The binder lies across one face of the target. That face is built from the target's N-terminal helix (T2, K4, I5, F8, E9), the nearby loop residues T11, S12 and L19, and a second loop (R97, F98, Y99, L100) that runs into D101 and T102. The target is a phospholipase A2 from Iguania; the sequence may be one domain of it. Enzymes of this family cut phospholipids.

Target sequence: MTNKIALFEYTSYGCHCGLGGRGQPRDATDRCCFTHDCCYGKLKDCKTTTDKYKYTIKDGVITCGEGTSCEKQICECDKAAALCFKDNLKTYDEKYRFYLDTQCNEKPPSC

The binder is a 70-residue miniprotein that meets this face with its helices 2 and 3.

Starting binder sequence: NFIELMLNDMRKKLKPADYAQFRRILMSVRNMMREVREEGGEDAEENLRMLENYARDAYAPFKRYVAAHQ

Computed backbone of the complex, before any changes:
Amino acid sequence: MTNKIALFEYTSYGCHCGLGGRGQPRDATDRCCFTHDCCYGKLKDCKTTTDKYKYTIKDGVITCGEGTSCEKQICECDKAAALCFKDNLKTYDEKYRFYLDTQCNEKPPSC
Amino acid sequence: NFIELMLNDMRKKLKPADYAQFRRILMSVRNMMREVREEGGEDAEENLRMLENYARDAYAPFKRYVAAHQ
Repeated sequence: MTNKIALFEYTSYGCHCGLGGRGQPRDATDRCCFTHDCCYGKLKDCKTTTDKYKYTIKDGVITCGEGTSCEKQICECDKAAALCFKDNLKTYDEKYRFYLDTQCNEKPPSC
Repeated sequence: NFIELMLNDMRKKLKPADYAQFRRILMSVRNMMREVREEGGEDAEENLRMLENYARDAYAPFKRYVAAHQ
């Protein structure tokens, strides 16, 4: 559960973390979410938000477990996002926490 | 329930799009709290406190937004 809570902290950050993306990403952390959105977008026939997958965490390293092709791919998307968040903690900015959707007015980049 | 109190406070104060965003955030907290309670475990109490704090942290900027645009 602790890993799920850590990822939950990012569900409202910037313009791309959470439900639906709009505009340009605000910073490196928001770009992690943009990339994660693109990752899920490649999984056309998967239930990316509801399908559960198996994983283990050892010494901060996530290993995706056995499962369906969709479950493995969803897990890899989430693993990449978690690593991206970790790699960009140094520039995390509290002003983008709970950022208003109405301030995300730019044309979004292409995946 | 504190989530319902926060939603009721903002319902008529925020523009519909902003309220929809606020509601979405608080509903996600409620859903995760339900999952934490169902799973239980050693960290459940701490995780519930973190989720409650997350909801309160979300509420503050929406209140400030209302004050700035009243």

No structure or binding change here was measured; all of them are computed.

In the starting model, the binder's M32, N47, M50 and L51 cover target I5, and several of its side chains surround target F8. Binder Y54 sits between F8, E9 and F98 of the target and hydrogen-bonds to T11 and S12. Further along helix 3, binder D57 forms a salt bridge with target R97, while F62 and Y65 cover target L100. On helix 2, binder Q21 and R24 both reach target D101. Each mutant below is compared with the best design so far.

### Mutant 1: A17E and P61H

Problem: Is it true that mutating A17 on helix 2 to E and P61 on helix 3 to H would leave binding to the target unaffected?

Solution: No, binding is predicted to rise by a large margin, and both mutations are carried forward. A17 has no steady target contact, whereas E17 rests against target T102. P61 already touches target F98; H61 keeps that contact and adds a hydrogen bond to the F98 backbone. A likely factor is that histidine's side chain can hydrogen-bond and proline's cannot, but the mutations came together, so the gain cannot be divided between them.

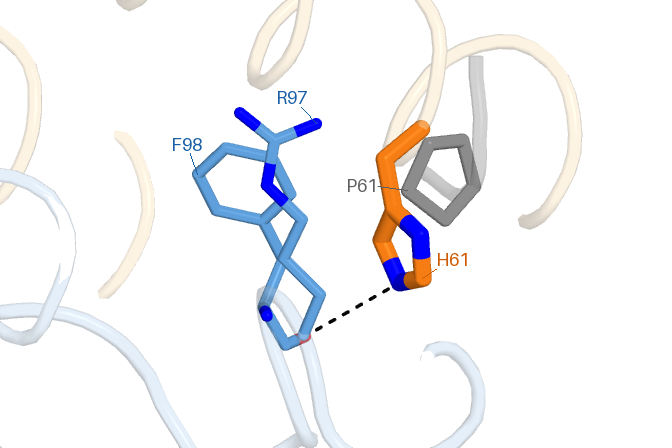
P61H beside target residues R97 and F98, with the old side chain in gray, the new one in orange and the target's residues in blue. Only one of the repeated predictions is pictured each time, with dashes for its possible hydrogen bonds; the text counts only contacts that most of the models share.

### Mutant 2: D57F and H61N

Problem: I was wondering whether you might tell me if changing D57 to F and H61 to N, both on helix 3, makes this a weaker binder of the target.

Solution: Yes, a much weaker binder, by prediction, so the best design so far stays. D57 pairs with target R97 and touches F98; H61 hydrogen-bonds to the F98 backbone. The model cannot place the mutant reliably, so no new contacts can be read. Phenylalanine has no charge to offer R97, which probably hurts, though H61N may share the blame.

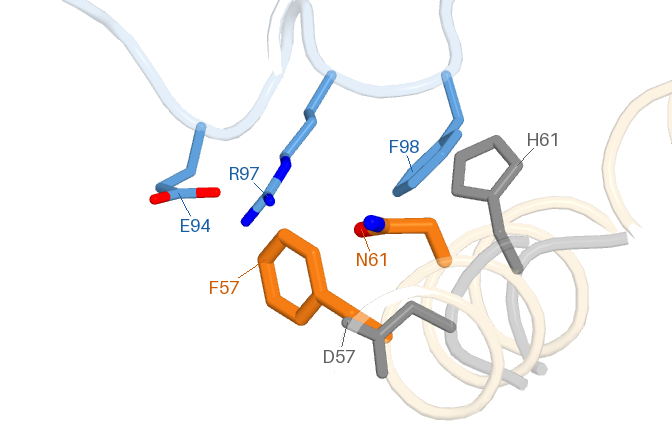
D57F and H61N, with target residues E94, R97 and F98.

### Mutant 3: F62Q

Problem: Thinking about F62Q, near the end of the helix 3 contact surface. Worth it?

Solution: Probably not; binding is predicted to fall sharply, and the mutation is dropped. F62 lies against target L100, and Q62 hardly reaches it. The likely reason is polarity: a glutamine amide is a poor partner for a greasy leucine.

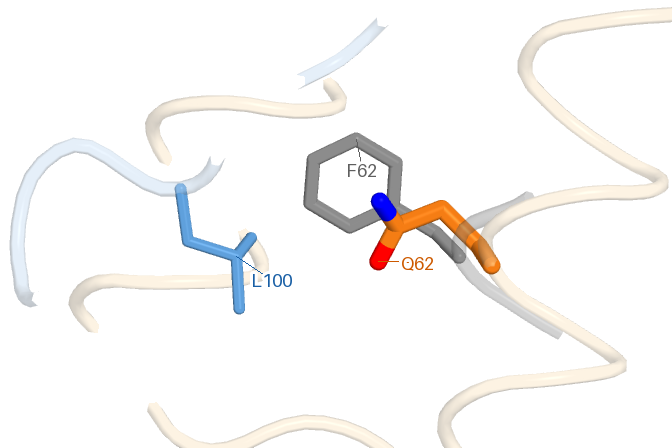
F62Q, with target residue L100.

### Mutant 4: D57Q and H61E

Problem: Would binding to the target be unaffected if D57 became Q and H61 became E?

Solution: No, it is predicted to drop, and the best design so far is kept. Q57 still hydrogen-bonds to target R97 and touches F98, but the salt bridge is gone. E61 stays against F98 without the hydrogen bond to its backbone, a bond that binder Y65 now makes instead. Losing the charge pair with R97 probably costs something, but this mutant does not separate the two mutations.

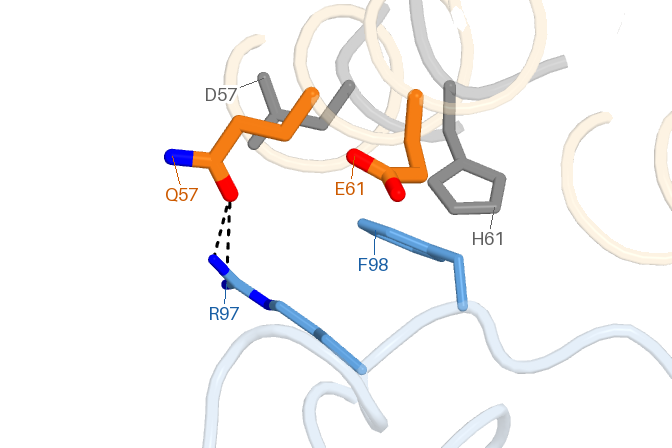
D57Q and H61E, with target residues R97 and F98.

### Mutant 5: L51R and F62Y

Problem: Do L51R and F62Y, both on helix 3, make the design a weaker binder of the target?

Solution: Yes, weaker, according to the prediction, and neither is kept. L51 covers target I5 and F8; R51 keeps only F8. Y62 has no steady contact, where F62 touched L100. Elsewhere, E17 loses T102, Q21 loses its hydrogen bond to the Y99 backbone and S28 loses F8, while F22 gains L100 and M50 gains F8. A charged arginine suits a greasy patch poorly, which may explain part of the drop; the share due to F62Y is unknown.

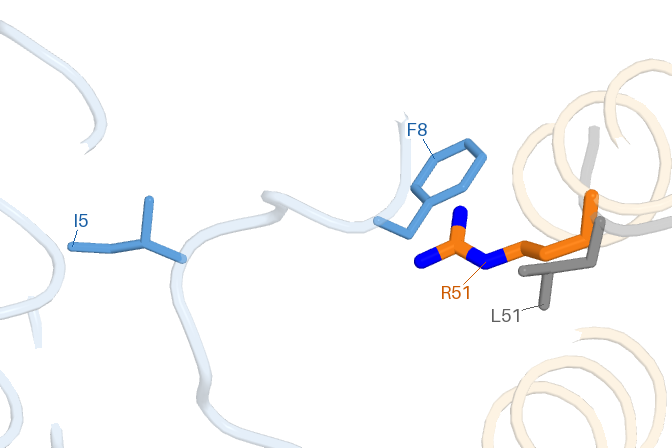
L51R, with target residues I5 and F8.

### Mutant 6: L51I

Problem: Thinking about L51I, a swap between two greasy side chains of equal size. Worth it?

Solution: Not for binding; no real change is expected, so the best design so far stands. I51 touches the same target residues as L51, I5 and F8. Two contacts elsewhere disappear, R24 with L19 and S28 with F8, with no visible penalty. The similar size and greasiness of the two side chains probably account for the tie.

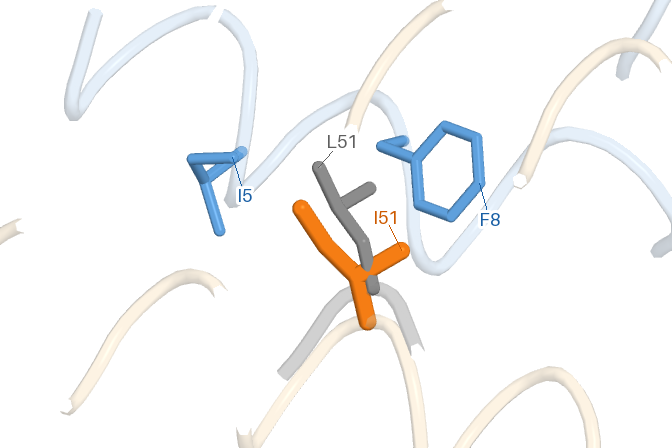
L51I, with target residues I5 and F8.

### Mutant 7: A58M

Problem: Is it true that A58M, which puts a much longer side chain on helix 3, would leave binding unaffected?

Solution: Yes, essentially unaffected in the prediction, and the mutation is not carried forward. Both A58 and M58 lie against target F98. Around them, M50 gains a contact with E9, while I25 loses S12 and Y54 loses its hydrogen bond to T11. The extra bulk seems to be tolerated without reaching any new target residue.

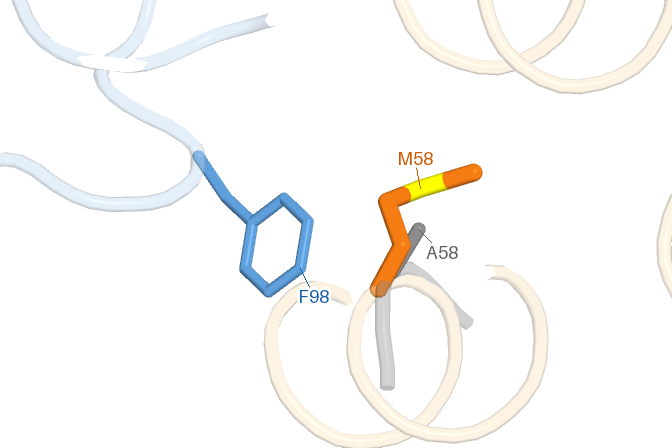
A58M, with target residue F98.

### Mutant 8: R24K

Problem: Could you tell me whether R24K on helix 2 makes this a weaker binder of the target?

Solution: Not weaker, just equivalent, as far as the prediction goes; R24 stays. R24 touches target L19 and forms a salt bridge with D101. K24 keeps L19, but its salt bridge is absent from the model even though lysine is also positively charged. The unchanged result suggests that this charge pair adds little here.

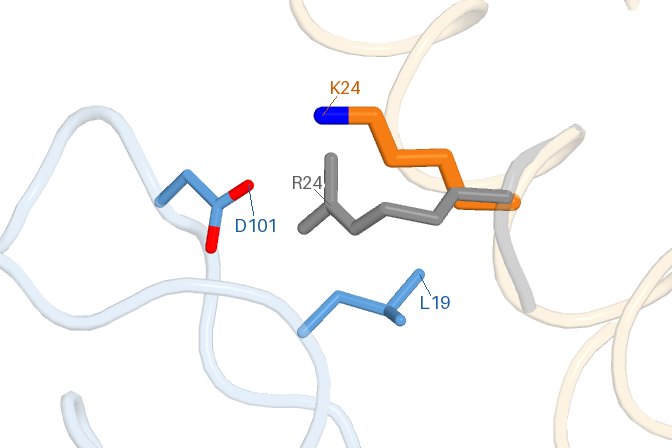
R24K, with target residues L19 and D101.

### Mutant 9: F62M

Problem: Thinking about F62M, which trades an aromatic ring for a flexible, greasy chain. Worth it?

Solution: Not for binding; the prediction is level, and F62 is retained. M62 still covers target L100. Q21 loses its hydrogen bond to the D101 side chain and N47 loses I5, without an overall cost. Together with F62Q, this suggests that the position needs a greasy side chain more than an aromatic one.

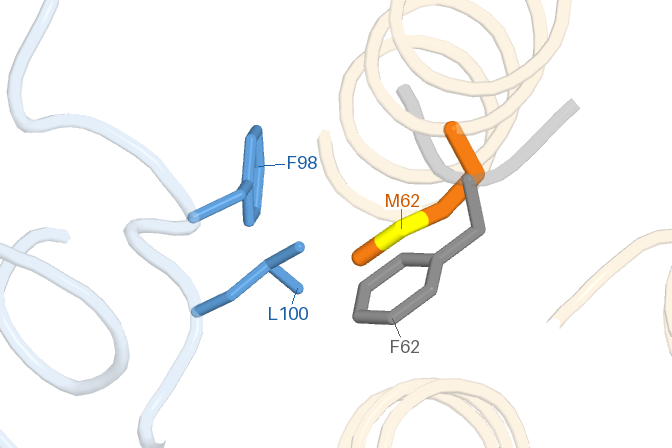
F62M, with target residues F98 and L100.

### Mutant 10: E52Q

Problem: Would E52Q, which removes a negative charge from helix 3, leave binding to the target unaffected?

Solution: Yes, essentially unaffected, by prediction, and the best design so far does not change. Neither E52 nor Q52 has a steady contact with the target. R24 loses its contact with L19, but that does not show in the result. A residue this far from the target probably has little direct say in binding.

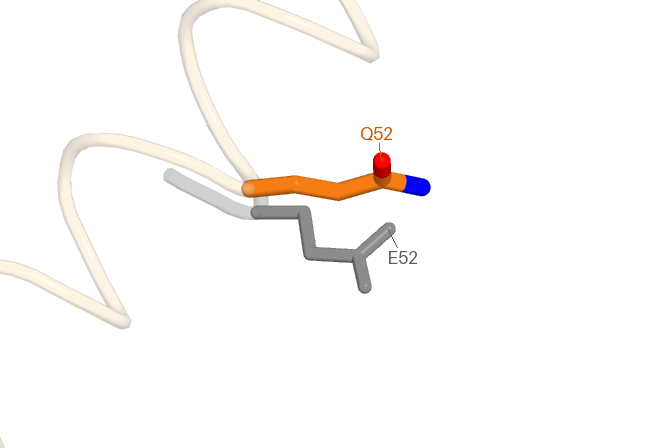
E52Q, with no target residue close enough to be drawn.

### Mutant 11: Q21S and D57L

Problem: I wonder whether Q21S on helix 2 and D57L on helix 3 make this a weaker binder of the target. Do they?

Solution: Yes, far weaker, the prediction says, and both are dropped. Q21 hydrogen-bonds to D101 and to the backbone of Y99 and D101, and also touches L100. D57 holds R97 and touches F98. The mutant has no dependable modelled position, so its contacts cannot be compared. Leucine cannot pair with R97's charge, a plausible cause, but Q21S also shortens a side chain that makes several contacts.

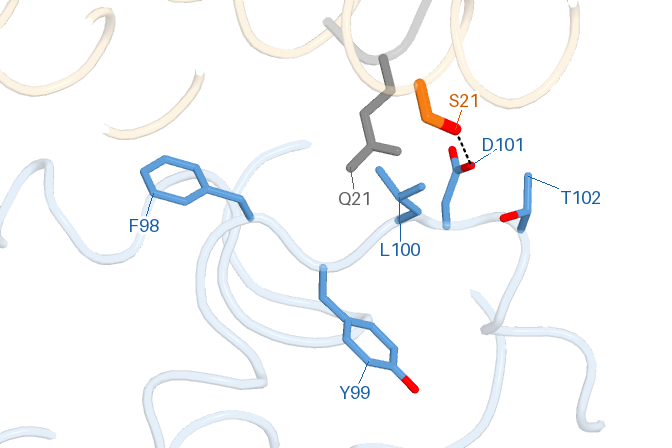
Q21S, with target residues F98, Y99, L100, D101 and T102.

### Mutant 12: R24I and L51S

Problem: Thinking about R24I together with L51S. Worth it?

Solution: Probably not; binding is predicted to fall, and the best design so far remains. I24 keeps target L19 but loses the salt bridge with D101. S51 loses I5 and only grazes F8. Q21 also loses its hydrogen bond to the D101 side chain, S28 loses F8 and M32 loses I5. Serine is small and polar, so it probably fills the greasy patch badly, though R24I could contribute too.

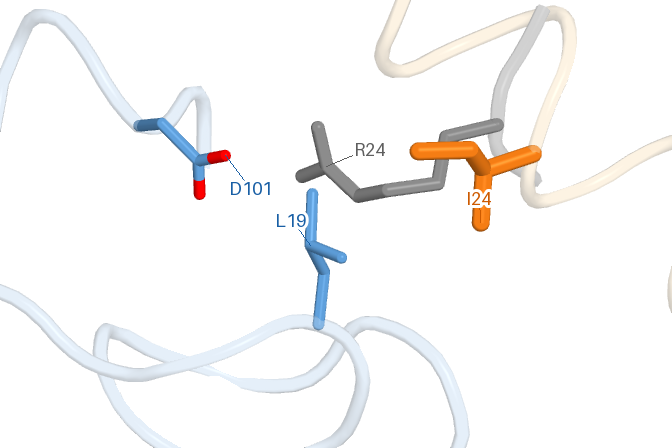
R24I, with target residues L19 and D101.

### Mutant 13: Y54F

Problem: Is it true that Y54F, which removes a single hydroxyl group from helix 3, would leave binding unaffected?

Solution: No, binding is predicted to rise, and F54 joins the best design so far. Y54 touches target F8, E9 and F98 and hydrogen-bonds to T11 and S12. F54 gives up those bonds but keeps the three contacts and adds one with T11. Q21 now hydrogen-bonds to S12 and M50 touches E9, while R24 loses L19. Perhaps the greasier ring simply suits a site bordered by F8 and F98.

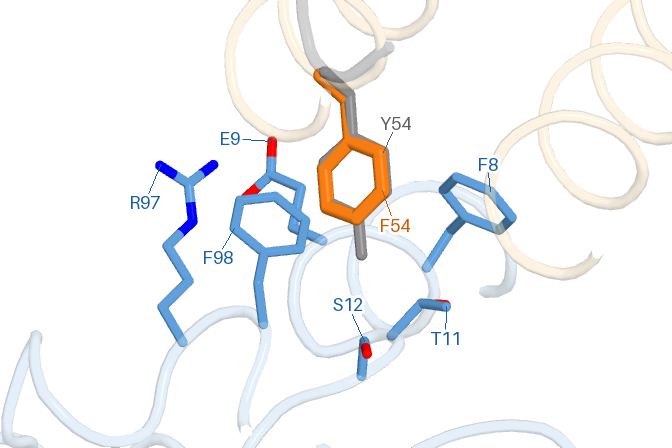
Y54F, with target residues F8, E9, T11, S12, R97 and F98.

### Mutant 14: D57N

Problem: Does D57N, a change of almost no size but of one full charge, make this a weaker binder of the target?

Solution: Yes, much weaker, by prediction, and D57 stays. N57 still touches target F98 but loses both the contact and the salt bridge with R97. Q21 also loses its hydrogen bond to S12. With only one mutation made and the size nearly constant, the missing negative charge is the likeliest cause.

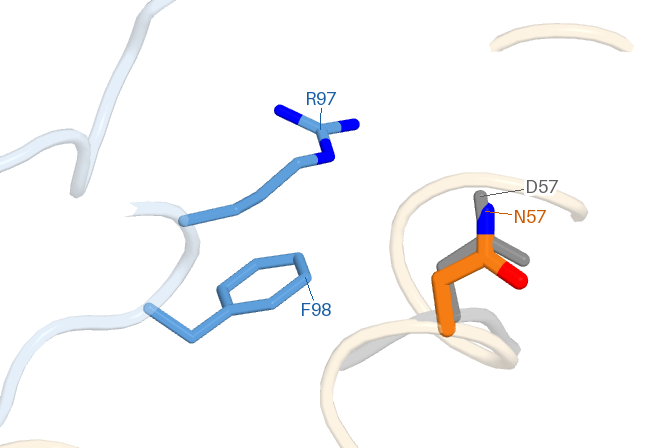
D57N, with target residues R97 and F98.

### Mutant 15: D57M

Problem: Thinking about D57M, a greasy side chain opposite the target's R97. Worth it?

Solution: Probably not; a large loss of binding is predicted, and the mutation is rejected. D57 makes a salt bridge with R97 and touches F98. With M57, the model gives no trustworthy placement, so no replacement contacts can be named. Methionine, like asparagine, has no charge to offer R97.

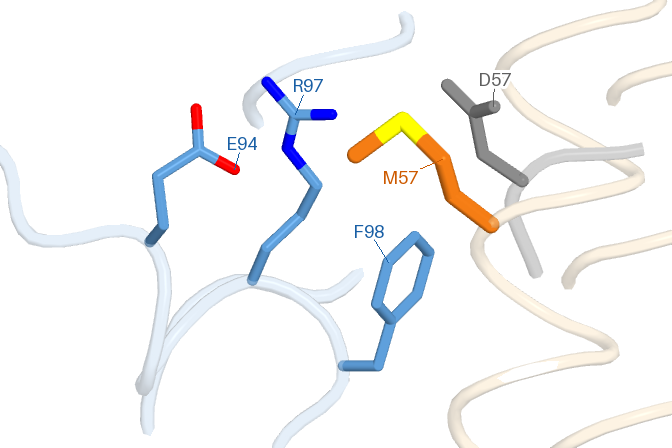
D57M, with target residues E94, R97 and F98.

### Mutant 16: Q21S and H61A

Problem: Would Q21S and H61A, which both shorten side chains at the interface, leave binding to the target unaffected?

Solution: Yes, essentially unaffected, in the prediction, and the best design so far is kept. S21 retains L100 and a hydrogen bond to the D101 backbone but loses the other bonds. A61 still touches F98 without bonding to its backbone. D18 and F22 gain L100 and I25 gains F98, while M50 loses E9 and F62 loses L100. The contacts alone do not explain the tie, though the new ones may compensate.

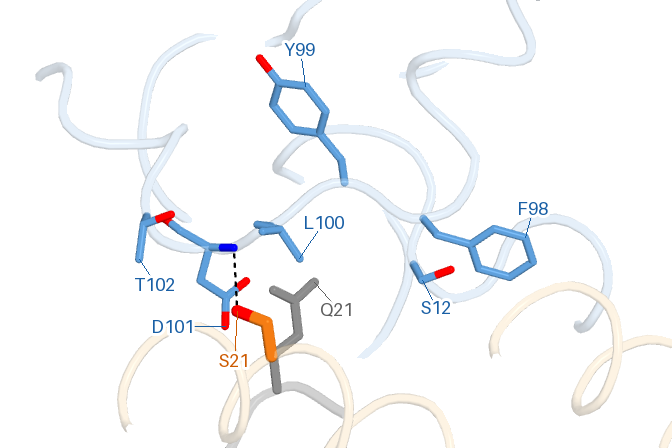
Q21S, with target residues S12, F98, Y99, L100, D101 and T102.

### Mutant 17: R24N

Problem: Can you say whether R24N makes the design a weaker binder of the target?

Solution: Not weaker, just equivalent, on the prediction, so R24 remains. R24 forms a salt bridge with target D101; N24 is shorter and uncharged, and touches L19 instead. As with R24K, losing the salt bridge makes no visible difference, which suggests that it matters little.

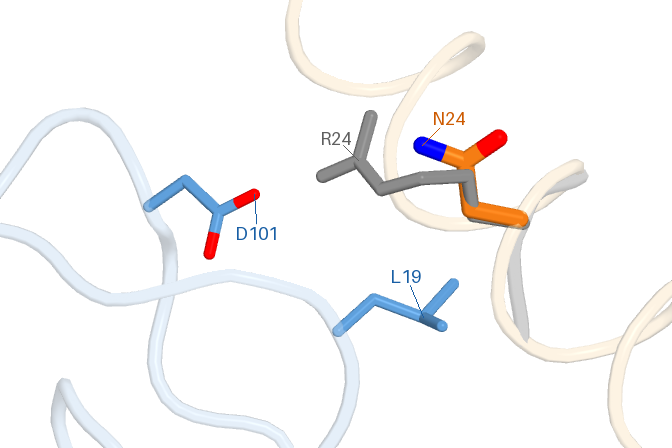
R24N, with target residues L19 and D101.

### The final design and what this target wants

The best design overall carries A17E, P61H and Y54F, and is predicted to bind far better than the start.

Final binder sequence: NFIELMLNDMRKKLKPEDYAQFRRILMSVRNMMREVREEGGEDAEENLRMLENFARDAYAHFKRYVAAHQ

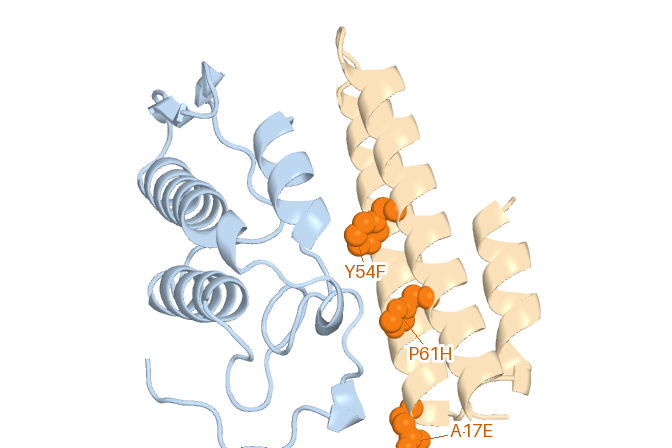
The whole final complex, with the target in pale blue, the binder in pale orange and the side chains that differ from the start as orange spheres.

The predictions favor a negative charge at position 57, facing target R97. Asparagine or methionine alone costs a great deal there, and every pair that replaced D57 also lost binding.

Over target I5 and F8, position 51 favors a greasy side chain: leucine and isoleucine are equivalent, while arginine and serine appeared only in losing pairs. Position 54, between F8 and F98, favors phenylalanine over tyrosine. Position 62, over L100, accepts phenylalanine or methionine but not glutamine.

Other positions are more forgiving. Alanine and methionine do equally well at 58, and arginine, lysine and asparagine at 24. The glutamate at 52 can lose its charge freely. H61 and E17 arrived together in a large gain, so their separate worth is unknown; H61A with Q21S cost nothing. Q21S was harmless in that pair, so the collapse alongside D57L more likely came from position 57.

What to avoid, on these predictions, is leaving R97 without its acidic partner, or placing polar or charged side chains against I5, F8 and L100.